The target is an archaeal protein annotated as a disease resistance R13L4/SHOC-2-like leucine-rich repeat (LRR) domain-containing protein, possibly just one domain of it.

Target sequence: MIESLEGLILRKNKLSKLPDSIGKLTHLKVLSVGDNNLEKIPNSIQNLINLRVLNISENPIYYMPEAVYSLPNLSEINVKGLILIEPIISKNNFRNKDIVIL

The site lies toward its N-terminus, where an exposed strand offers backbone hydrogen bonds beside a hydrophobic patch and a short helix. Our 92-residue minibinder starts with its last strand along that edge and its first helix over the patch.

Starting binder: DDEDLEEIIELLQELGLDPSRLVAIVIEDLKIKVYTLTDDGDLEEEPDLNATLEYDEEDGTYYIEFEDSDGDVFRFIIDEEDVDSVIILYYP

Predicted starting complex, target first:
């Protein structure tokens, strides 16, 4: 019996968007959506207060929303290959200053 | 929890993905079980799918390796605190 979902892996699915309903998965510790066609991350991601690992690599994401920076438990983020308008992502922007940025 | 599964299925449908390609990997007591979705929307254990839970002595970490039907290998590093976890994997 599944008591709670802790990881969701959607790599290489040609996704063009993540729906706001992603924020309903409040027990997620891992979200991997790398190698898709995502242009943005929905603000509802801020509801994933248990999220520790976020992989958004290899997506045409052009800005990092404040919702991602505010995640209280995020300890690892993979931003390789993003197309950011703001080319510098700093540990100082995140709530967890010890975050590992890949 | 059936509520979490229903929300995942709805999310996959919103994304235009086929929920029948969903694979659930459950880790409990360092034992791994792989489930697939039935036509009725329930999870059924699928012992023929190749998923392993390994310990990397060099890094001191646990990880999952899953090989899908296309021969692609997925590797997921998990913390020692997360050895009782559920991972949902969808792949094309």

All structures and binding changes here are computed, reflecting a model's assessment of each variant's interface rather than any measurement. Each step mutates the template, the best design so far. Residues belong to the binder unless marked as the target's.

Does L15F/F74Y make this binder stickier? Helix residue L15 rests against target L15 and P19, while strand residue F74 grazes target R11. No, it is predicted to be far less sticky. The model finds no reliable placement for it. A rigid ring at 15 may fit the patch poorly, though F74Y could contribute.

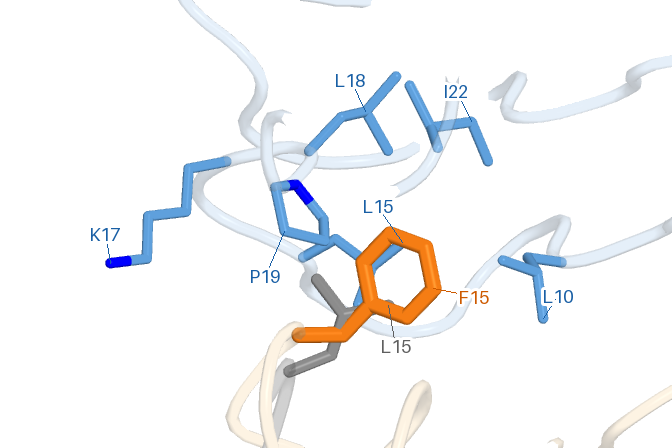
L15F near target L10, L15 and P19, with the old side chain gray, the new one orange and target residues blue. Each close-up shows one of several predicted models, with close polar atoms joined by dashes; the text counts only contacts that most of the models share.

How is the favourability of binding affected by L11H/L43V? On the helix, L11 contacts target P19 and I22; on the third strand, L43 meets target I2. Predicted favourability goes down sharply, and no clear complex emerges. Polar histidine probably makes a poor substitute for leucine against such a greasy surface.

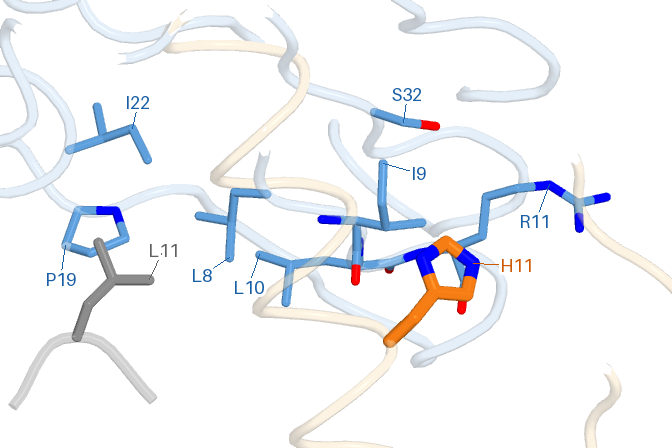
L11H overlaid on the earlier pose, near target L8, P19 and I22.

If we introduce E7L/L43I/D82P/I88V, should we expect improvement? E7 skims target K24 and L25, L43 touches target I2, and loop residue D82 forms a salt bridge with target K29. I88 pairs with the target strand and leans on target L5 and L8. No, expect a steep decline. The docking becomes uncertain. Valine may underfill the space at 88, or proline may distort the preceding loop.

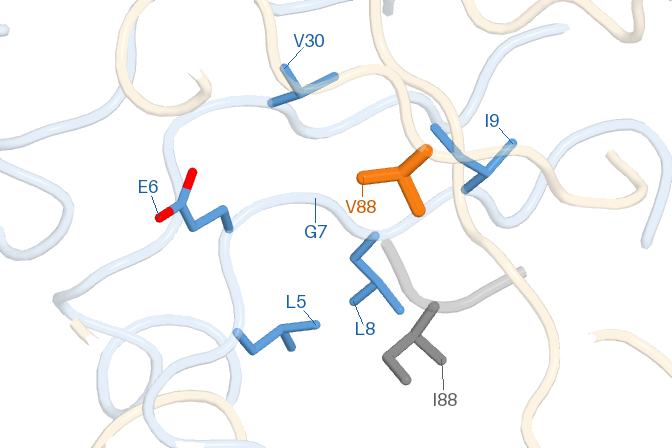
I88V overlaid on the earlier pose, near target L5, G7 and L8.

Does E14N/L43Y reduce affinity? Helix residue E14 lies against target P19 and hydrogen-bonds to target S21, and L43 contacts target I2. Yes, predicted affinity falls greatly, leaving no dependable structure to inspect. The shorter asparagine might not reach the serine, but we cannot separate its effect from the tyrosine's.

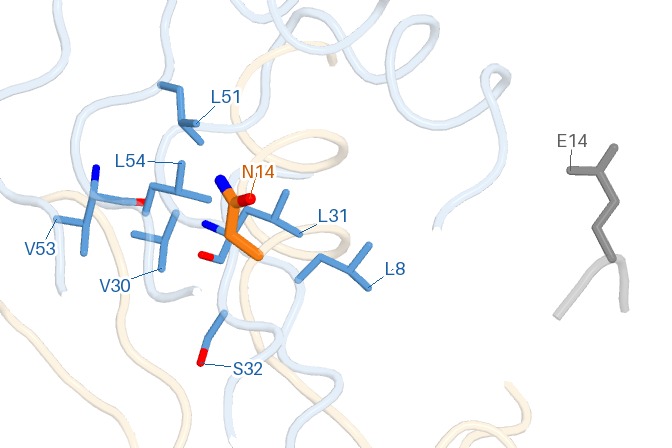
E14N overlaid on the earlier pose, with target L8, V30 and V53.

Does L15M/L17V/L43W/P92H retain less affinity than the template? L15 and loop residue L17 share target L15, L43 meets target I2, and terminal P92 touches target K12. No, it retains about the same predicted affinity, and the template stays. M15 reaches target L10, L18 and P19, and V17 also finds target L10. W43 has no lasting contact, and H92 only brushes target N13. Flexible methionine seems to suit the patch, and the contact at 43 looks dispensable.

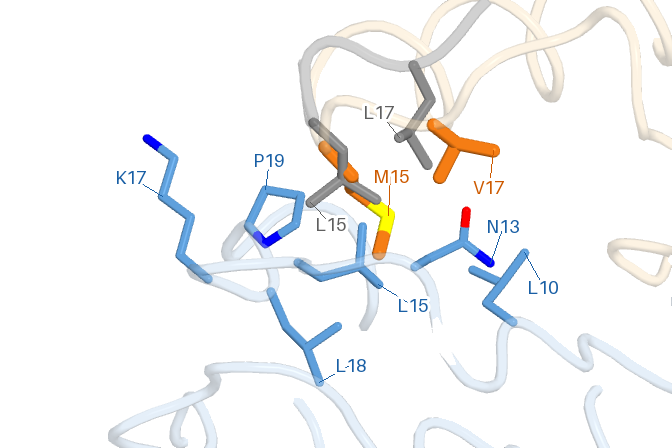
L15M/L17V among target L10, L15, L18 and P19.

Does D2V/L17N/E81Q make the binder stickier? L17 sits against target L15, while D2 lightly touches target M1 and I2, and E81 grazes target R52. No, it is modelled as much less sticky, with no settled binding position. Since the other two contacts are marginal, a polar amide replacing leucine at 17 is the likeliest cause.

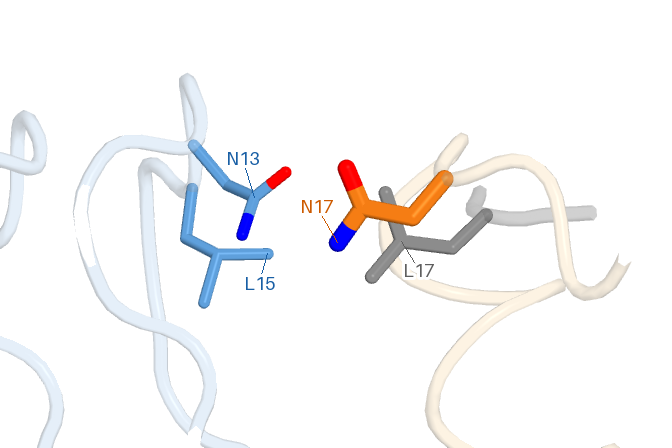
L17N beside target N13 and L15.

How does I8T/L15Y/Y90R/P92D affect the favourability of binding? I8 nestles among target L5, L8 and L25, and L15 covers target L15 and P19. Y90 pairs with target I9 and contacts target L10 and N13, while P92 meets target K12. Computed favourability drops steeply, and the binder cannot be placed with confidence. Making four contacts more polar at once probably costs too much hydrophobic burial.

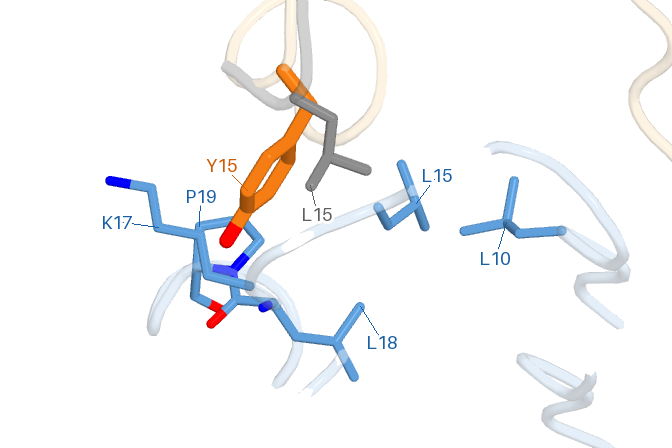
L15Y overlaid on the earlier pose, near target L15, L18 and P19.

Should we expect D4E/E57P/I87M to improve the binder? Helix residue D4 hydrogen-bonds to the backbone of target L5, E57 sits in a loop off the interface, and strand residue I87 rests on target G7. Yes, improvement is expected, and this becomes the template. E4 keeps the backbone bond and adds one to target H27, plausibly through its longer reach. M87 contacts target L5 and pairs with target S4 and E6. The strand pairing slides, with V86 releasing target G7 and L89 taking it up. Either change could explain the gain, and P57 might help indirectly.

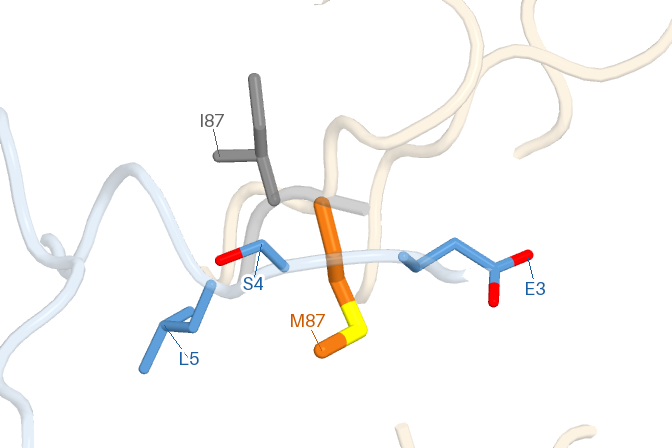
I87M near target E3, S4 and L5, with the old binder overlaid on the new pose.

Does D84K/Y90H reduce affinity? Loop residue D84 has no consistent partner, and Y90 now lies on target I9. Yes, modelled affinity decreases dramatically, and no convincing arrangement remains. Histidine may cover the isoleucine less well, although the charge reversal at 84 could matter too.

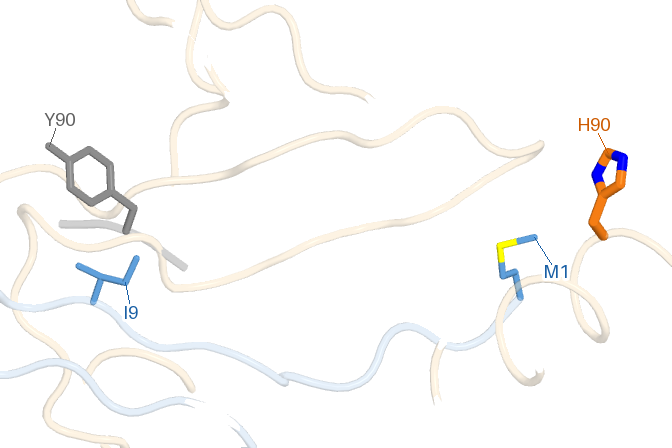
Y90H overlaid on the earlier pose, with target M1 and I9.

Does K31V/L89I retain less affinity than the template? K31, on the second strand, makes no regular target contact; L89 touches target L5 and pairs with target G7 and I9. No, it is predicted to hold more, and both mutations carry forward. I89 keeps those contacts and adds target L8. Both new residues are beta-branched, which favours strands, so the benefit may combine better packing with a steadier sheet.

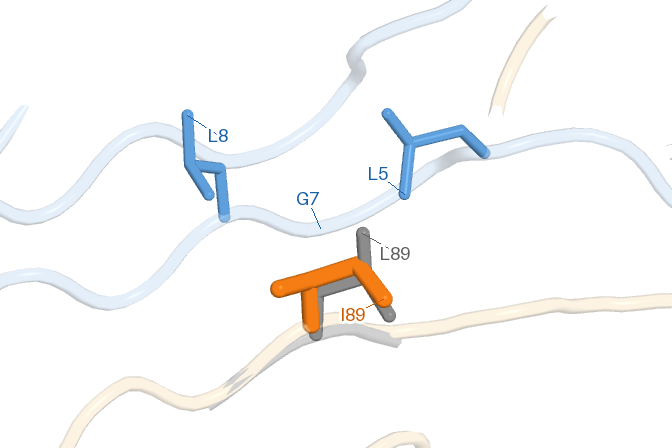
L89I beside target L5, G7 and L8.

Does L15F/I88L/P92N make the binder stickier? L15 still covers target L15 and P19, I88 rests on target G7, and P92 skims target N13. No, predicted stickiness is far lower, and the binding geometry is unresolved. Suspicion again falls on a ring at 15, though that mutation is not isolated.

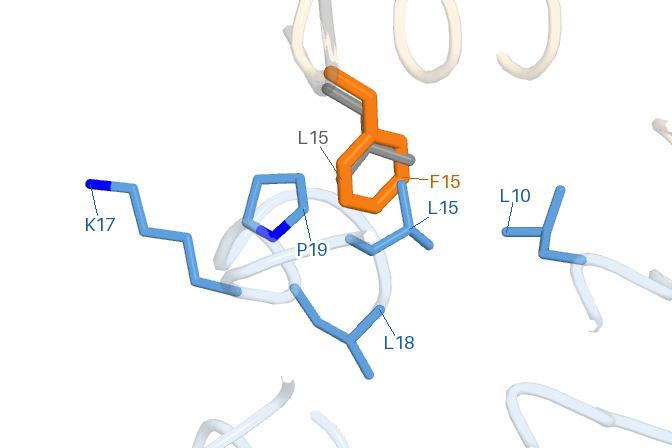
L15F among target L10, L15, L18 and P19.

What happens to the favourability of binding with L11A/D79E? L11 presses on target P19 and I22, and loop residue D79 forms a salt bridge with target R52. It goes far down in the prediction, with no trustworthy complex. Alanine probably leaves a gap under the helix, and the longer glutamate may also misalign the salt bridge.

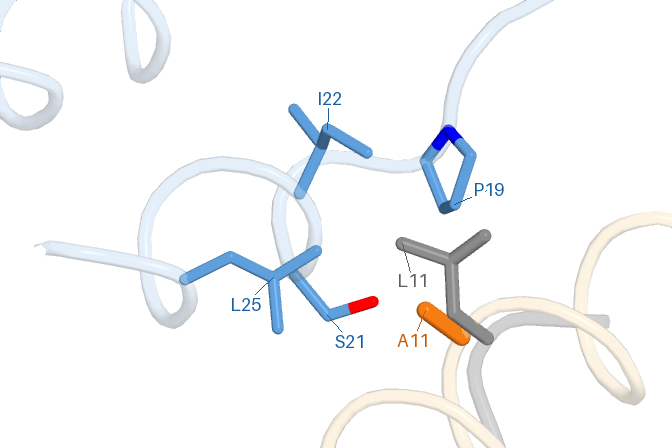
L11A facing target P19, S21, I22 and L25.

If we introduce E4A/I8M/S85M/Y91W, should the binder improve? E4 bonds to target L5 and H27, and I8 touches target L8. S85 bonds to the backbone of target I2, E3 and S4, while Y91 engages target I9, L10 and N13. No, expect a large decline. The binder shifts: M8 reaches target L5, L8 and L25, and M85 lies on target E6, but A4 and W91 hardly make contact, and M87 loses its pairing with target S4 and E6. Extra packing apparently cannot repay the lost hydrogen bonds.

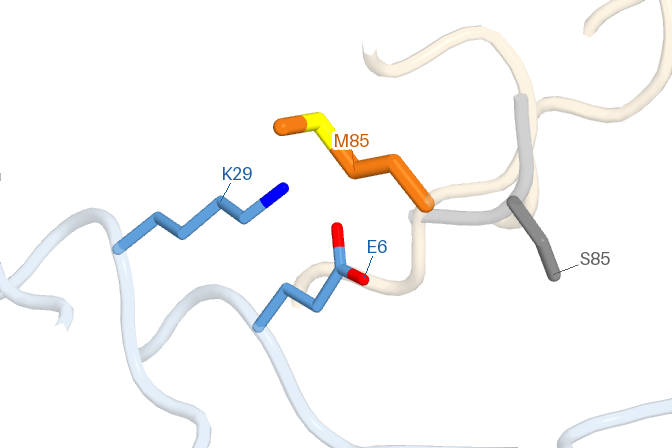
S85M near target E6 and K29, with the old binder overlaid on the new pose.

Does E28R/E46N/D82L/V86A reduce affinity? E28, on the first strand, sits near the like charge of target E3, and E46 is off the interface. D82 forms salt bridges with target K29 and R52, and V86 touches target E6. No, predicted affinity increases, and we have a new template. R28 hydrogen-bonds to the backbone of target E3 and A86 rests on target G7, while N46 and L82 have no stable partner. The strand slides again, so that M87 pairs with target G7 and I9. Relieved repulsion and the new alignment may together outweigh the lost salt bridges.

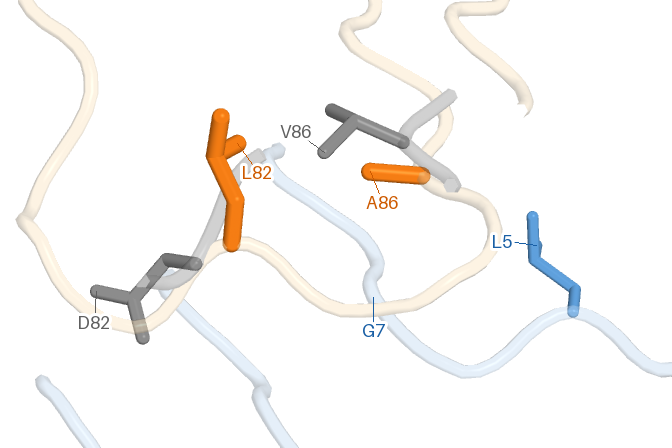
D82L/V86A with target L5 and G7, the old binder overlaid on the new pose.

Does E81Q/M87Y/I89Y retain less affinity than the template? E81 only brushes the target. M87 fits against target I2, L5 and L8, I89 against target L10, and both pair with the target strand. Yes, it is predicted to retain less. The binder moves, putting Y87 on target G7 and V30 and Y89 on target I9, with Q81 grazing target R52. The rings seem too bulky for the previous alignment.

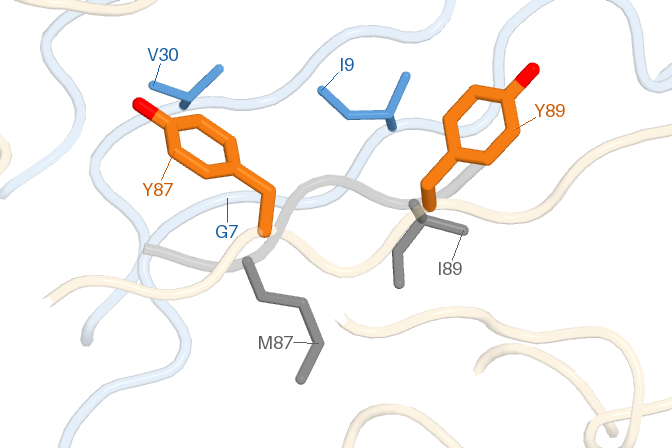
M87Y/I89Y near target G7, I9 and V30, with the old binder overlaid on the new pose.

Does K33R/L43Q/S85L/Y91L make the binder stickier? K33 and L43 skim target M1 and I2, respectively. S85 hydrogen-bonds to target S4, E6 and G7, and the backbone of Y91 to target N13. No, it is computed to be far less sticky, without a well-defined placement. Leucine, like methionine earlier, removes the hydroxyl at 85 that may anchor the strand.

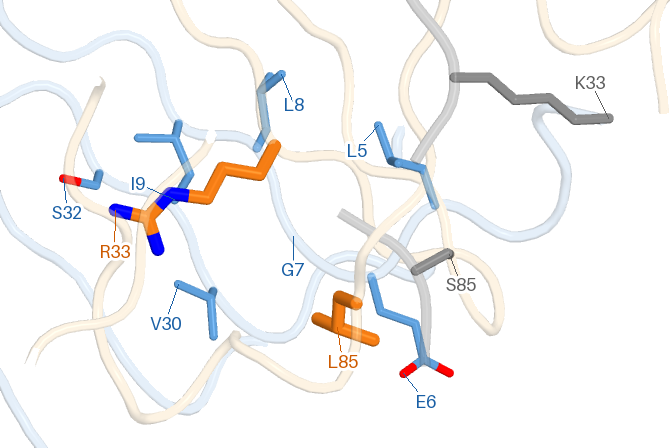
S85L/K33R overlaid on the earlier pose, with target L5, E6 and G7.

How is the favourability of binding affected by R28K/E81M/I88K? R28 bonds to the backbone of target E3, E81 is peripheral, and I88 now covers target I9. Predicted favourability plunges, and the model cannot settle on a complex. Lysine at 88 probably puts a charge against a hydrophobic partner, and lysine at 28 may not reproduce arginine's bond.

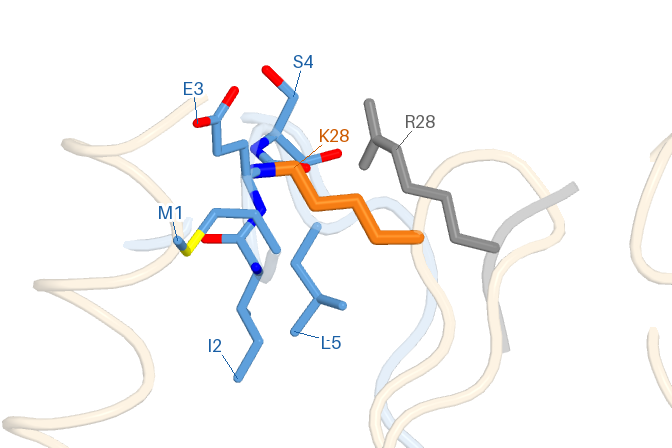
R28K overlaid on the earlier pose, near target I2, E3 and S4.

Should we expect improvement from A24Y/Y90P? A24, on the first strand, has no persistent contact, and Y90 just reaches target N13. No, expect a severe decline. Y24 finds target I2 and P90 finds target L10, but the binder shifts, so Y35 loses target I2 and E10 loses its salt bridge to target K24. The new tyrosine may displace Y35, and proline, lacking a backbone NH, may disturb the strand's end.

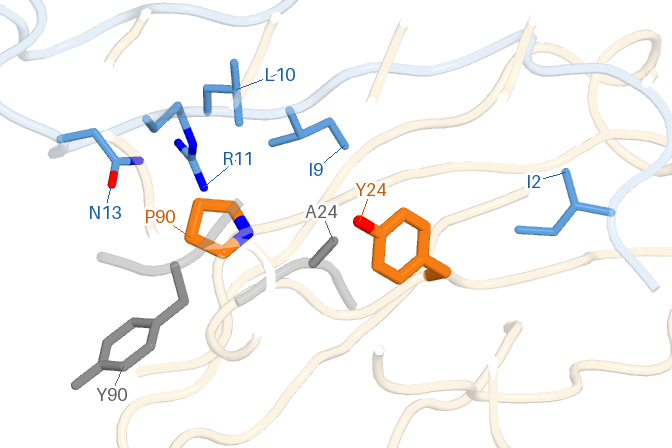
A24Y/Y90P with target I2, I9, L10 and N13.

The best design therefore combines D4E/E57P/I87M, K31V/L89I and E28R/E46N/D82L/V86A. It is predicted to bind far better than the start, with a confidently modelled interface.

Final binder: DDEELEEIIELLQELGLDPSRLVAIVIRDLVIKVYTLTDDGDLEENPDLNATLEYDPEDGTYYIEFEDSDGDVFRFIIDEELVDSAMIIYYP

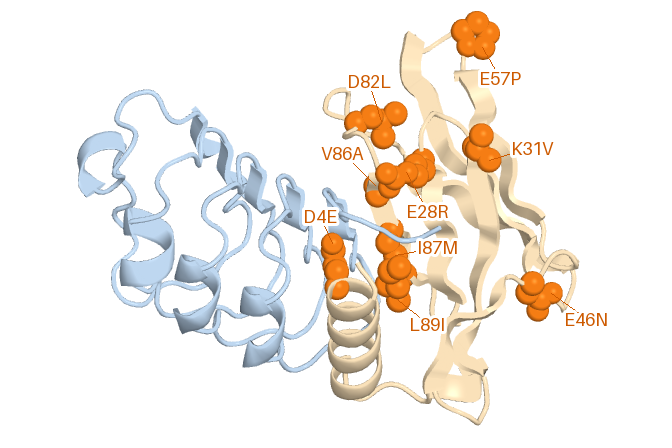
The whole final complex, with the target pale blue, the binder pale orange and side chains that differ from the start as orange spheres.

So what does this target want? The predictions favour a strand at binder positions 85 to 89 that pairs with the backbone of target E6, G7 and I9. It carries a small hydrogen-bonding serine at 85, alanine at 86, flexible methionine at 87 against target I2, L5 and L8, and isoleucines at 88 and 89. Alongside it, they favour aliphatic side chains at 8, 11, 15 and 17 over target L5, L15, P19 and I22. Polar residues line the rim: E4 reaches target H27, E10 target K24, E14 target S21, and R28 the backbone of target E3.

Because the mutations come in groups, the cautions are inferences. The predictions lean against rings at 15, 87 and 89, small or polar residues over the hydrophobic patch, charge at 88, and anything that strips the hydrogen-bonding groups from positions 4 and 85.